# Editing a minibinder against FAD assembly factor SdhE

The target is FAD assembly factor SdhE from Alphaproteobacteria.

Target sequence: MQDTPIDIRRRKLNFRAWRRGFREMDLLMGSFADEHLEAYEAKELDEFESLLGVPDWEVYAWLIGQTPVPDNHRGPVLDQLIAFRYAAQGG

Starting binder: HLSKEEAEYILWKKAPELYDLQKNGDEDTAAEILKSISKKDIKDFADDVGKDFPKFKAFILRIWERLQ

Predicted structure:
């Protein structure tokens, strides 16, 4: 069974999502990737990959509301991640 | 024999376990996992992981050397 290049990209991004730098982000980003990446196309994957390139402490600060999200990282994938964290963490 | 795409799929599926073995320095178990995959495909995987994980690349290349 052959995978398409985009399926391999999803798997690579999933691998990166689980290996962040601290446990809370590993679990959050990894679990989010497990739930969402197979439905993402190139544009959503681009946004997710951009988020993985941000230092984890900075993304976490956005997610808990400690710092505002920069305009260049606003987007539907981050919105879904925020919603996912809220549901998974019990608010 | 596996196609390039099949080998790449298996390698990325096994990547979490290989990464954990790299953290523990368990080269013997990693060699067992990788020995059924062609050396070319292992090398391509090493180059791909090295974009984000240079220590992981180095580990895979150490195993790659042992397999030849």
């Amino acid at each position: 069974m052959q995978d398409t290049p985009i399926d391999i990209r999803r798997r690579k991004l999933n691998f990166r999502a689980w290996r962040r730098g601290f446990r809370e982000m590993d679990l959050l980003m990894g679990s989010f990737a497990d739930e969402h990446l197979e439905a993402y196309e190139a544009k959503e994957l681009d946004e997710f990959e951009s988020l993985l390139g941000v230092p984890d402490w900075e993304v976490y600060a956005w997610l808990i509301g400690q710092t505002p999200v920069p305009d260049n990282h606003r987007g539907p994938v981050l919105d879904q991640l925020i919603a996912f964290r809220y549901a998974a963490q019990g608010g | 024999h596996l196609s390039k795409e099949e080998a790449e799929y298996i390698l990325w599926k096994k990547a979490p376990e290989l990464y954990d073995l790299q953290k523990n320095g368990d080269e013997d178990t990693a060699a067992e996992i990788l020995k059924s995959i062609s050396k070319k495909d292992i090398k391509d995987f090493a180059d791909d992981v090295g974009k984000d994980f240079p220590k992981f690349k180095a580990f895979i290349l150490r195993i790659w050397e042992r397999l030849q």

All structures and binding effects here are predicted by computation, not measured in a laboratory.

## Trial 1: Y9H/P16Y

On the binder's first helix, Y9 rests against target D3 and R11, and P16 against target F15 and R19. The double edit ranks worse than the starting design, which remains the incumbent. No reliable pose emerges, so contacts cannot explain the loss.

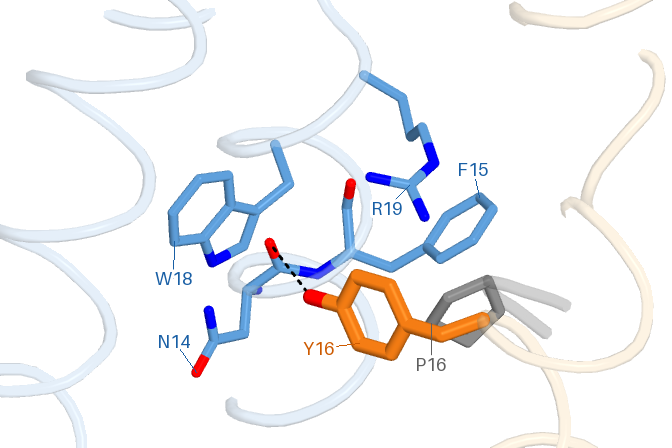
P16Y near target F15, W18 and R19, with the old side chain gray, the new one orange and target residues blue. Each close-up shows one of several predicted models, with close polar atoms joined by dashes; the text counts only contacts that most of the models share.

## Trial 2: F56Y

Binder F56, on helix 4, touches target F15. Adding a hydroxyl is predicted to be severely damaging. The binding pose becomes uncertain, perhaps because a polar group is costly to bury between these hydrophobic rings.

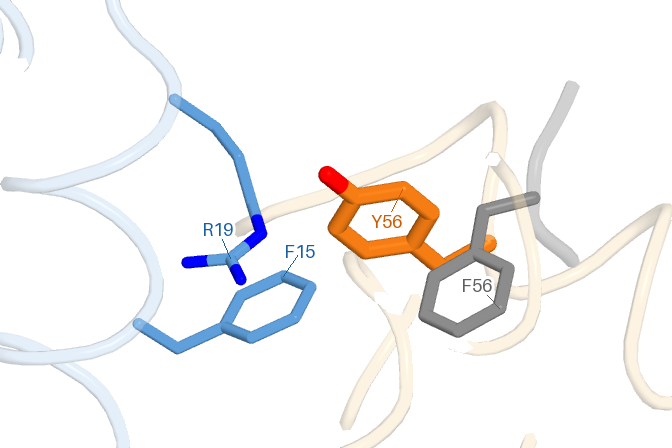
F56Y laid onto the earlier pose, beside target F15 and R19.

## Trial 3: W12Y/Y19F/D48N

Binder W12 lies across target R11, K12 and F15, while binder Y19 meets target F15 and R19. From helix 3, D48 forms a salt bridge with target K12. The combination ranks far worse and gives no dependable pose. It shrinks a ring, drops a hydroxyl and removes a charge, and any of these could matter.

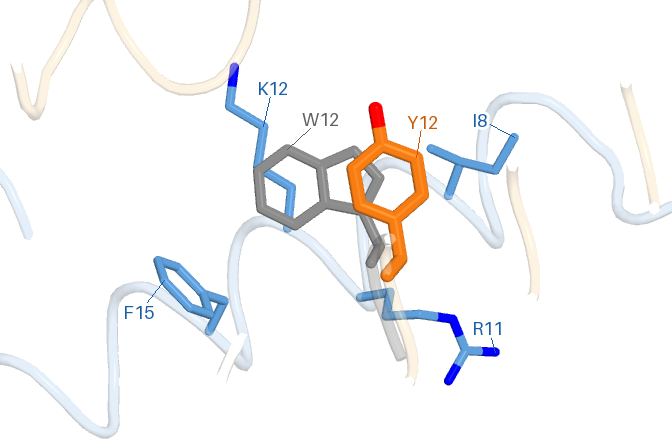
W12Y laid onto the earlier pose, among target I8, R11, K12 and F15.

## Trial 4: D48N

Now only D48, the partner of target K12, changes. The design ranks far worse and cannot be placed with confidence. Asparagine is about the size of aspartate but neutral, which suggests that the negative charge matters here.

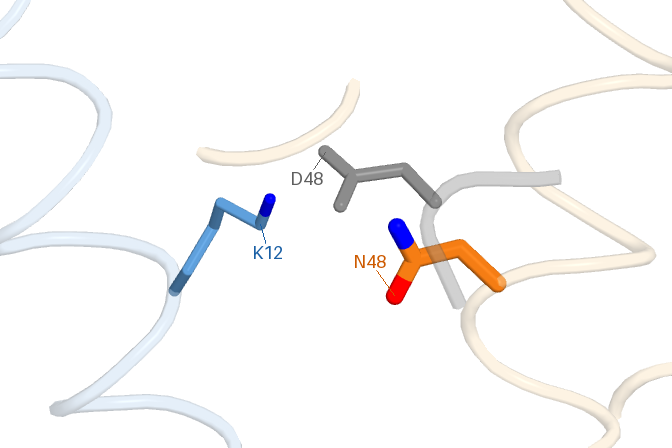
D48N opposite target K12.

## Trial 5: Y9S/F53Y

Binder Y9 contacts target D3 and R11, and F53, in a binder loop, sits against target F15 and R16. The pair is predicted to be strongly advantageous and becomes the incumbent.

S9 hydrogen-bonds to target D3. Y53 keeps the ring's contacts and reaches target R19, hydrogen-bonding to its backbone. Binder W12 also gains target I8, and binder K13 meets target R11 despite their like charges. The new hydrogen bonds may explain the gain, though neither edit can be credited alone.

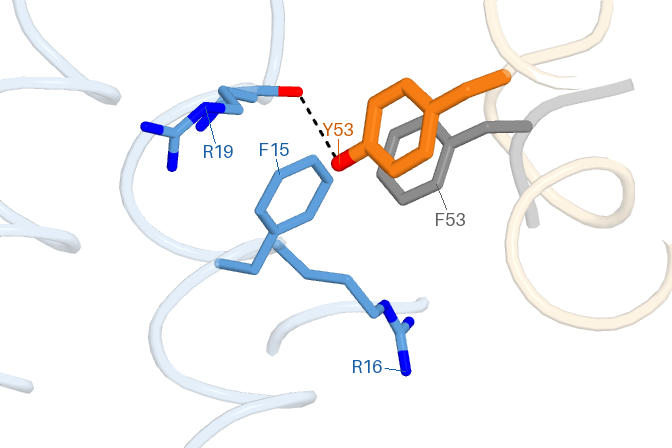
F53Y with target F15, R16 and R19.

## Trial 6: K13W/A15W

On helix 1, K13 lies beside the positive target R11, and A15 touches target F15. The two tryptophans rank far worse, leaving no trustworthy pose. Their bulk may outweigh any relief from charge repulsion.

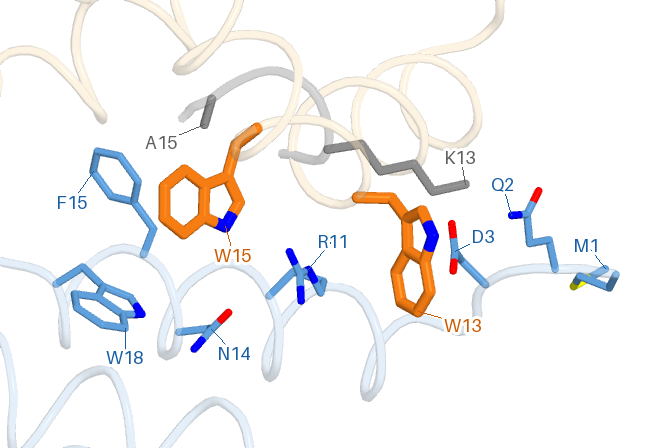
K13W/A15W near target D3, R11, F15 and W18.

## Trial 7: S9K/Y19I/D52Q

Binder S9 hydrogen-bonds to target D3, Y19 covers target F15 and R19, and D52 makes a salt bridge with target R16. Replacing all three is predicted to be highly damaging. The pose is unresolved, but losing an aromatic ring and an acid while adding a positive charge plausibly suits this basic surface poorly.

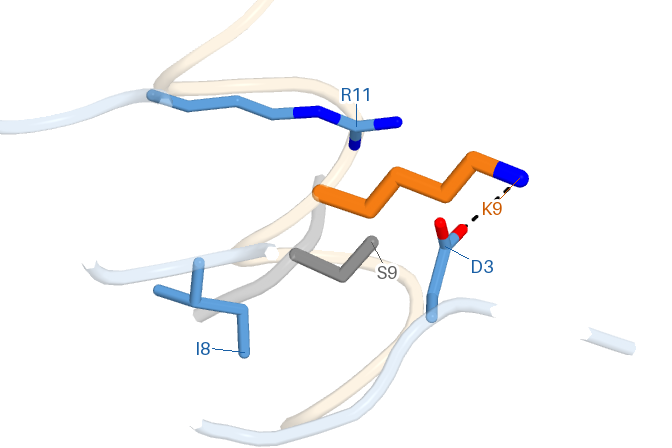
S9K beside target D3, I8 and R11.

## Trial 8: W12V

Binder W12 spans target I8, R11, K12 and F15. Valine ranks far worse, with no convincing pose. A short, branched side chain probably cannot cover the stretch of target helix that the broad indole does.

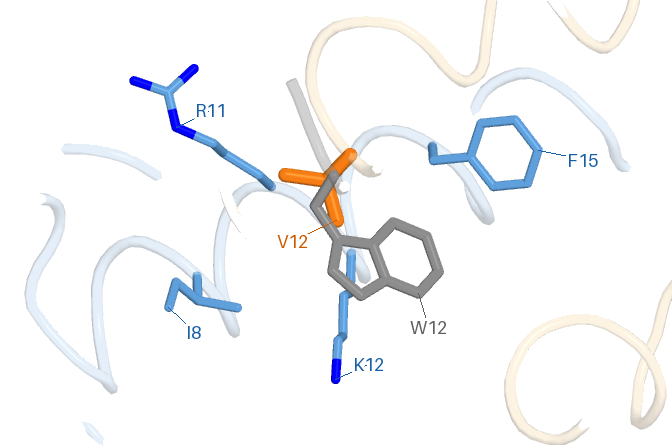
W12V facing target I8, R11, K12 and F15.

## Trial 9: T29S

Binder T29, on helix 2, has no lasting contact with the target. The edit is predicted to be tolerated, ranking about the same, and is not carried forward. Serine likewise stays out of the interface, and a new contact between binder S9 and target I8 brings no evident benefit.

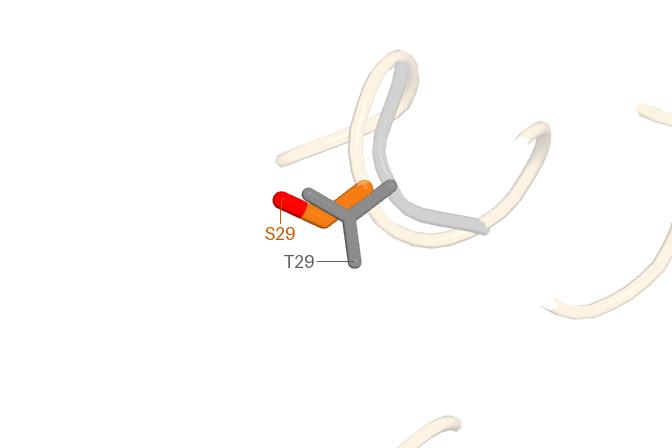
T29S, with no target residue close enough to draw.

## Trial 10: P16G/Y53Q

Binder P16 touches target F15, while Y53 lies against target F15, R16 and R19. This variant ranks worse. G16 only grazes target F15 and R19, and Q53 keeps the backbone hydrogen bond but loses the ring's packing. Thinner packing at either site could be responsible.

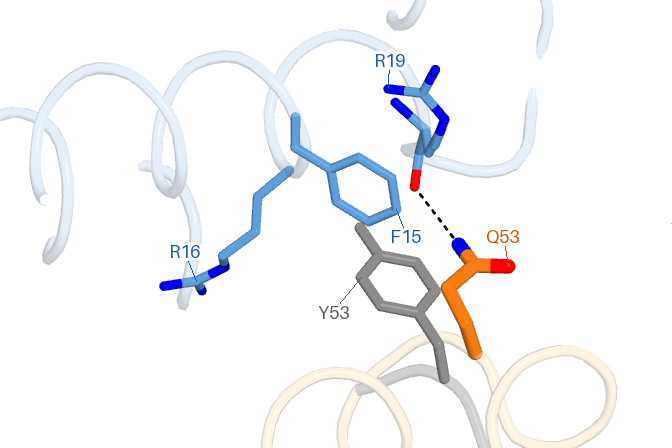
Y53Q near target F15, R16 and R19.

## Trial 11: Y53K

Here the tyrosine that covers target F15, R16 and R19 is replaced alone. Lysine is predicted to be damaging. It still touches target R19 and bonds to its backbone, but gives up F15 and R16. Elsewhere, binder W12 loses target I8 and binder D52 gains a salt bridge with target R20. The hydrogen bond seems insufficient without the ring.

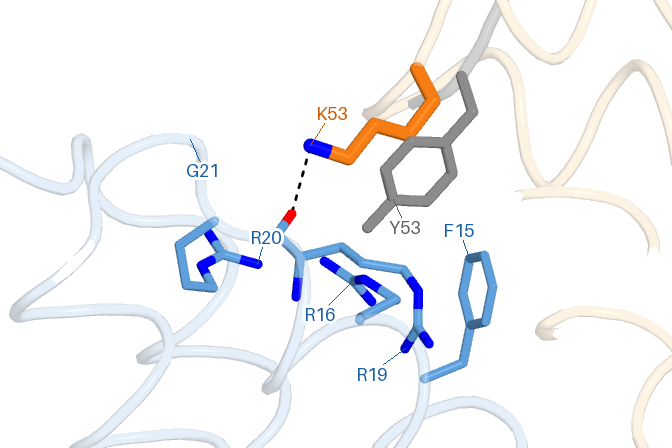
Y53K with target F15, R16, R19 and R20.

## Trial 12: T29S/K39L/D48E

Binder T29 and K39 make no consistent target contact, whereas D48 pairs with target K12. The trio ranks better and becomes the incumbent. S29 and L39 remain outside the interface, while E48 keeps the salt bridge and adds packing against K12. Glutamate's longer reach is a plausible cause, although this trial does not isolate it.

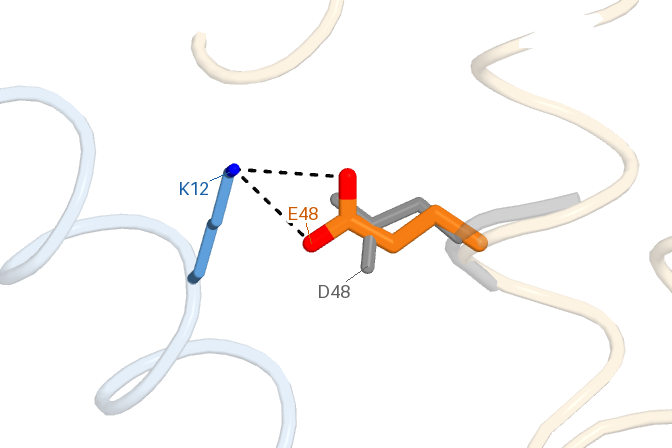
D48E opposite target K12.

## Trial 13: W12Y/F56H

Binder W12 and F56 both touch target F15, and W12 extends to target I8, R11 and K12. Changing both is predicted to be very damaging, and no clear pose results. Both positions stay aromatic, so ring size or hydrophobicity probably matters too.

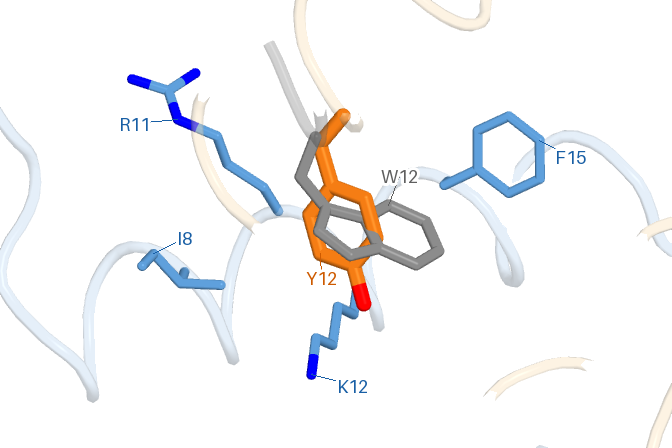
W12Y laid onto the earlier pose, near target I8, R11, K12 and F15.

## Trial 14: E8R/S9A

In the incumbent, E8 touches target I8 and forms a salt bridge with target K12, while S9 rests on target D3. The pair ranks worse. R8 keeps the I8 contact but loses the salt bridge. A9 touches target D3 and I8, and its backbone hydrogen-bonds to target R11. The charge reversal may cost more than these additions return.

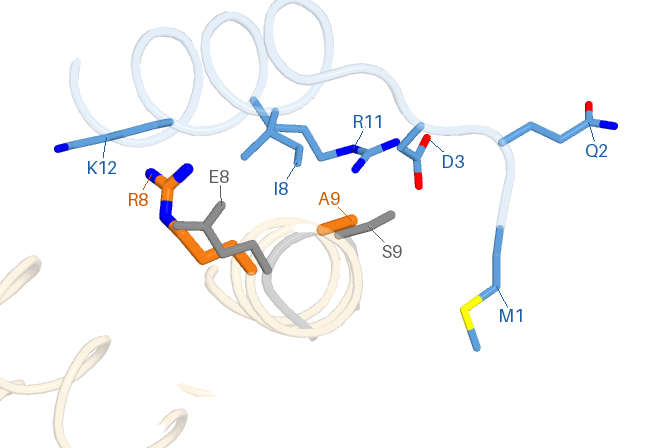
E8R/S9A near target D3, I8, R11 and K12.

## Trial 15: E5L

Binder E5, early in helix 1, only brushes target Q2 and I8. Leucine is predicted to be advantageous and joins the incumbent. It settles against target P5 and I8, a nonpolar patch that likely suits it better than a carboxylate.

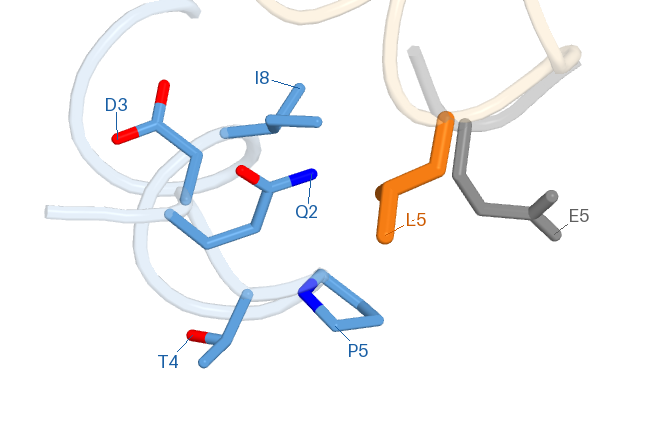
E5L beside target Q2, P5 and I8.

## Trial 16: L5E/W12Y

Binder L5 covers target P5 and I8, and W12 stretches from target I8 to F15. The variant ranks far worse. E5 scarcely reaches its patch, Y12 retains only target R11 and K12, and binder E48 loses its packing against K12. The drop exceeds the gain from E5L, suggesting that the smaller ring adds a cost of its own.

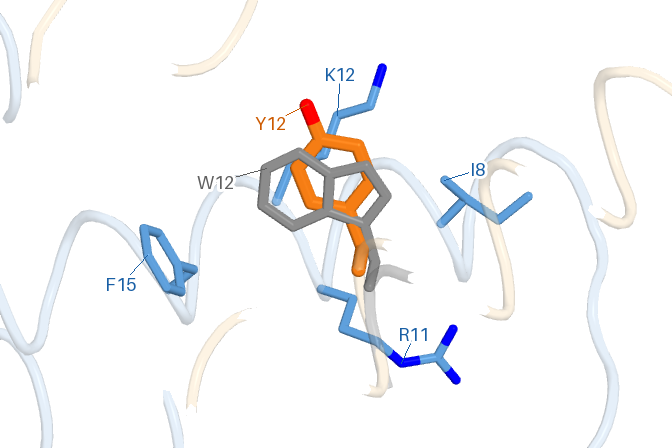
W12Y with target I8, R11, K12 and F15.

## Trial 17: Y53H

Binder Y53 combines a backbone hydrogen bond to target R19 with packing across F15, R16 and R19. Histidine ranks worse. It holds on to R19 alone, and although binder P16 gains that residue too, binder E48 loses its hold on target K12. As with lysine, reduced coverage of F15 and R16 is a likely factor.

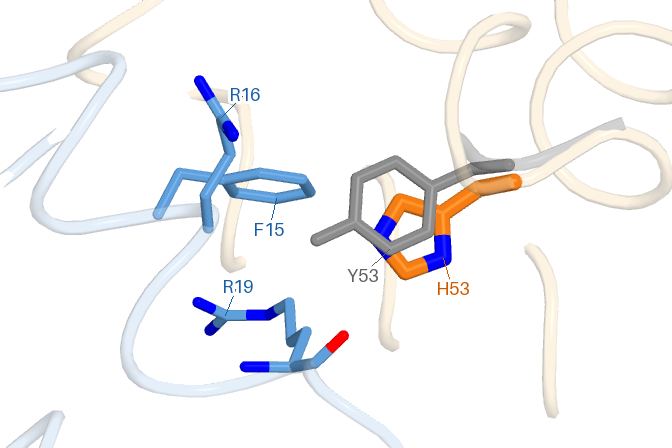
Y53H beside target F15, R16 and R19.

## Trial 18: P16N/E48Q/Y53S

Binder P16 meets target F15, E48 pairs with target K12, and Y53 spans target F15, R16 and R19. These edits are predicted to be severely damaging, and the pose is uncertain. Losing both the acid and the ring fits earlier setbacks, but the individual effects cannot be separated.

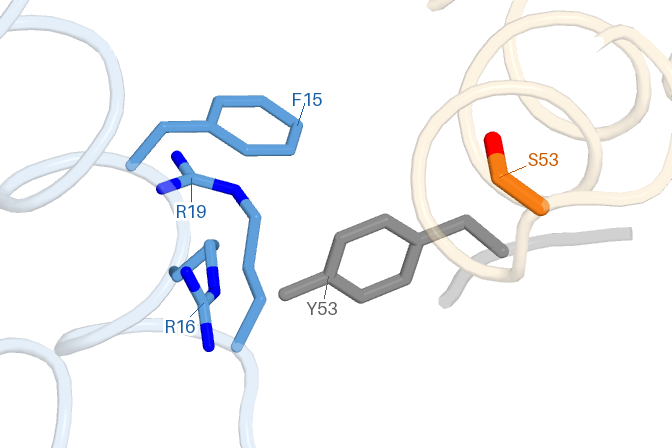
Y53S laid onto the earlier pose, near target F15, R16 and R19.

## The final design: E5L/Y9S/T29S/K39L/D48E/F53Y

The best design comes from trial 15 and also carries the edits of trials 5 and 12. It ranks far better than the start, with a confidently predicted interface.

Final binder: HLSKLEAESILWKKAPELYDLQKNGDEDSAAEILKSISLKDIKDFADEVGKDYPKFKAFILRIWERLQ

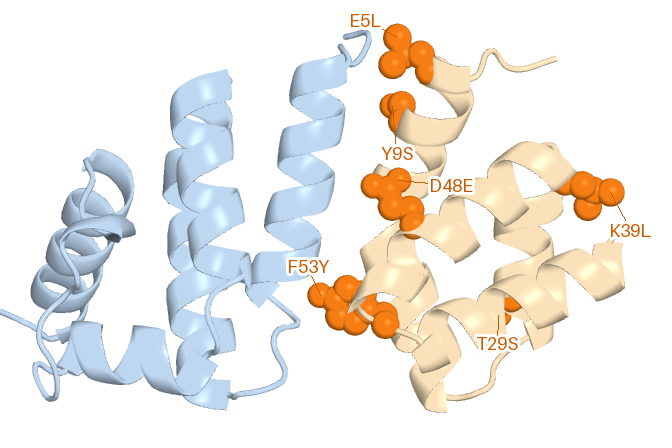
The final complex, with the target pale blue, the binder pale orange and side chains that differ from the start as orange spheres.

## What SdhE wants from a binder

The predictions favor hydrophobic cover along the target helix, flanked by acids. Binder W12, A15, P16, Y19, Y53 and F56 surround target F15. Among the residues tried, position 12 does best with tryptophan, 56 with phenylalanine, and 53 with tyrosine, which both packs and hydrogen-bonds to the backbone of target R19. Leucine at 5 suits target P5 and I8. Serine at 9 bonds to target D3, though its benefit is never isolated.

Binder E48 and D52 pair with target K12 and R16, and the evidence for needing an acid is clearest at 48. The predictions argue against neutralizing that position, shrinking W12, adding polarity at 56 or replacing Y53. Bulky residues at 13 and 15 and positive charges at 8 or 9 also look unfavorable, although they are tested only in combinations.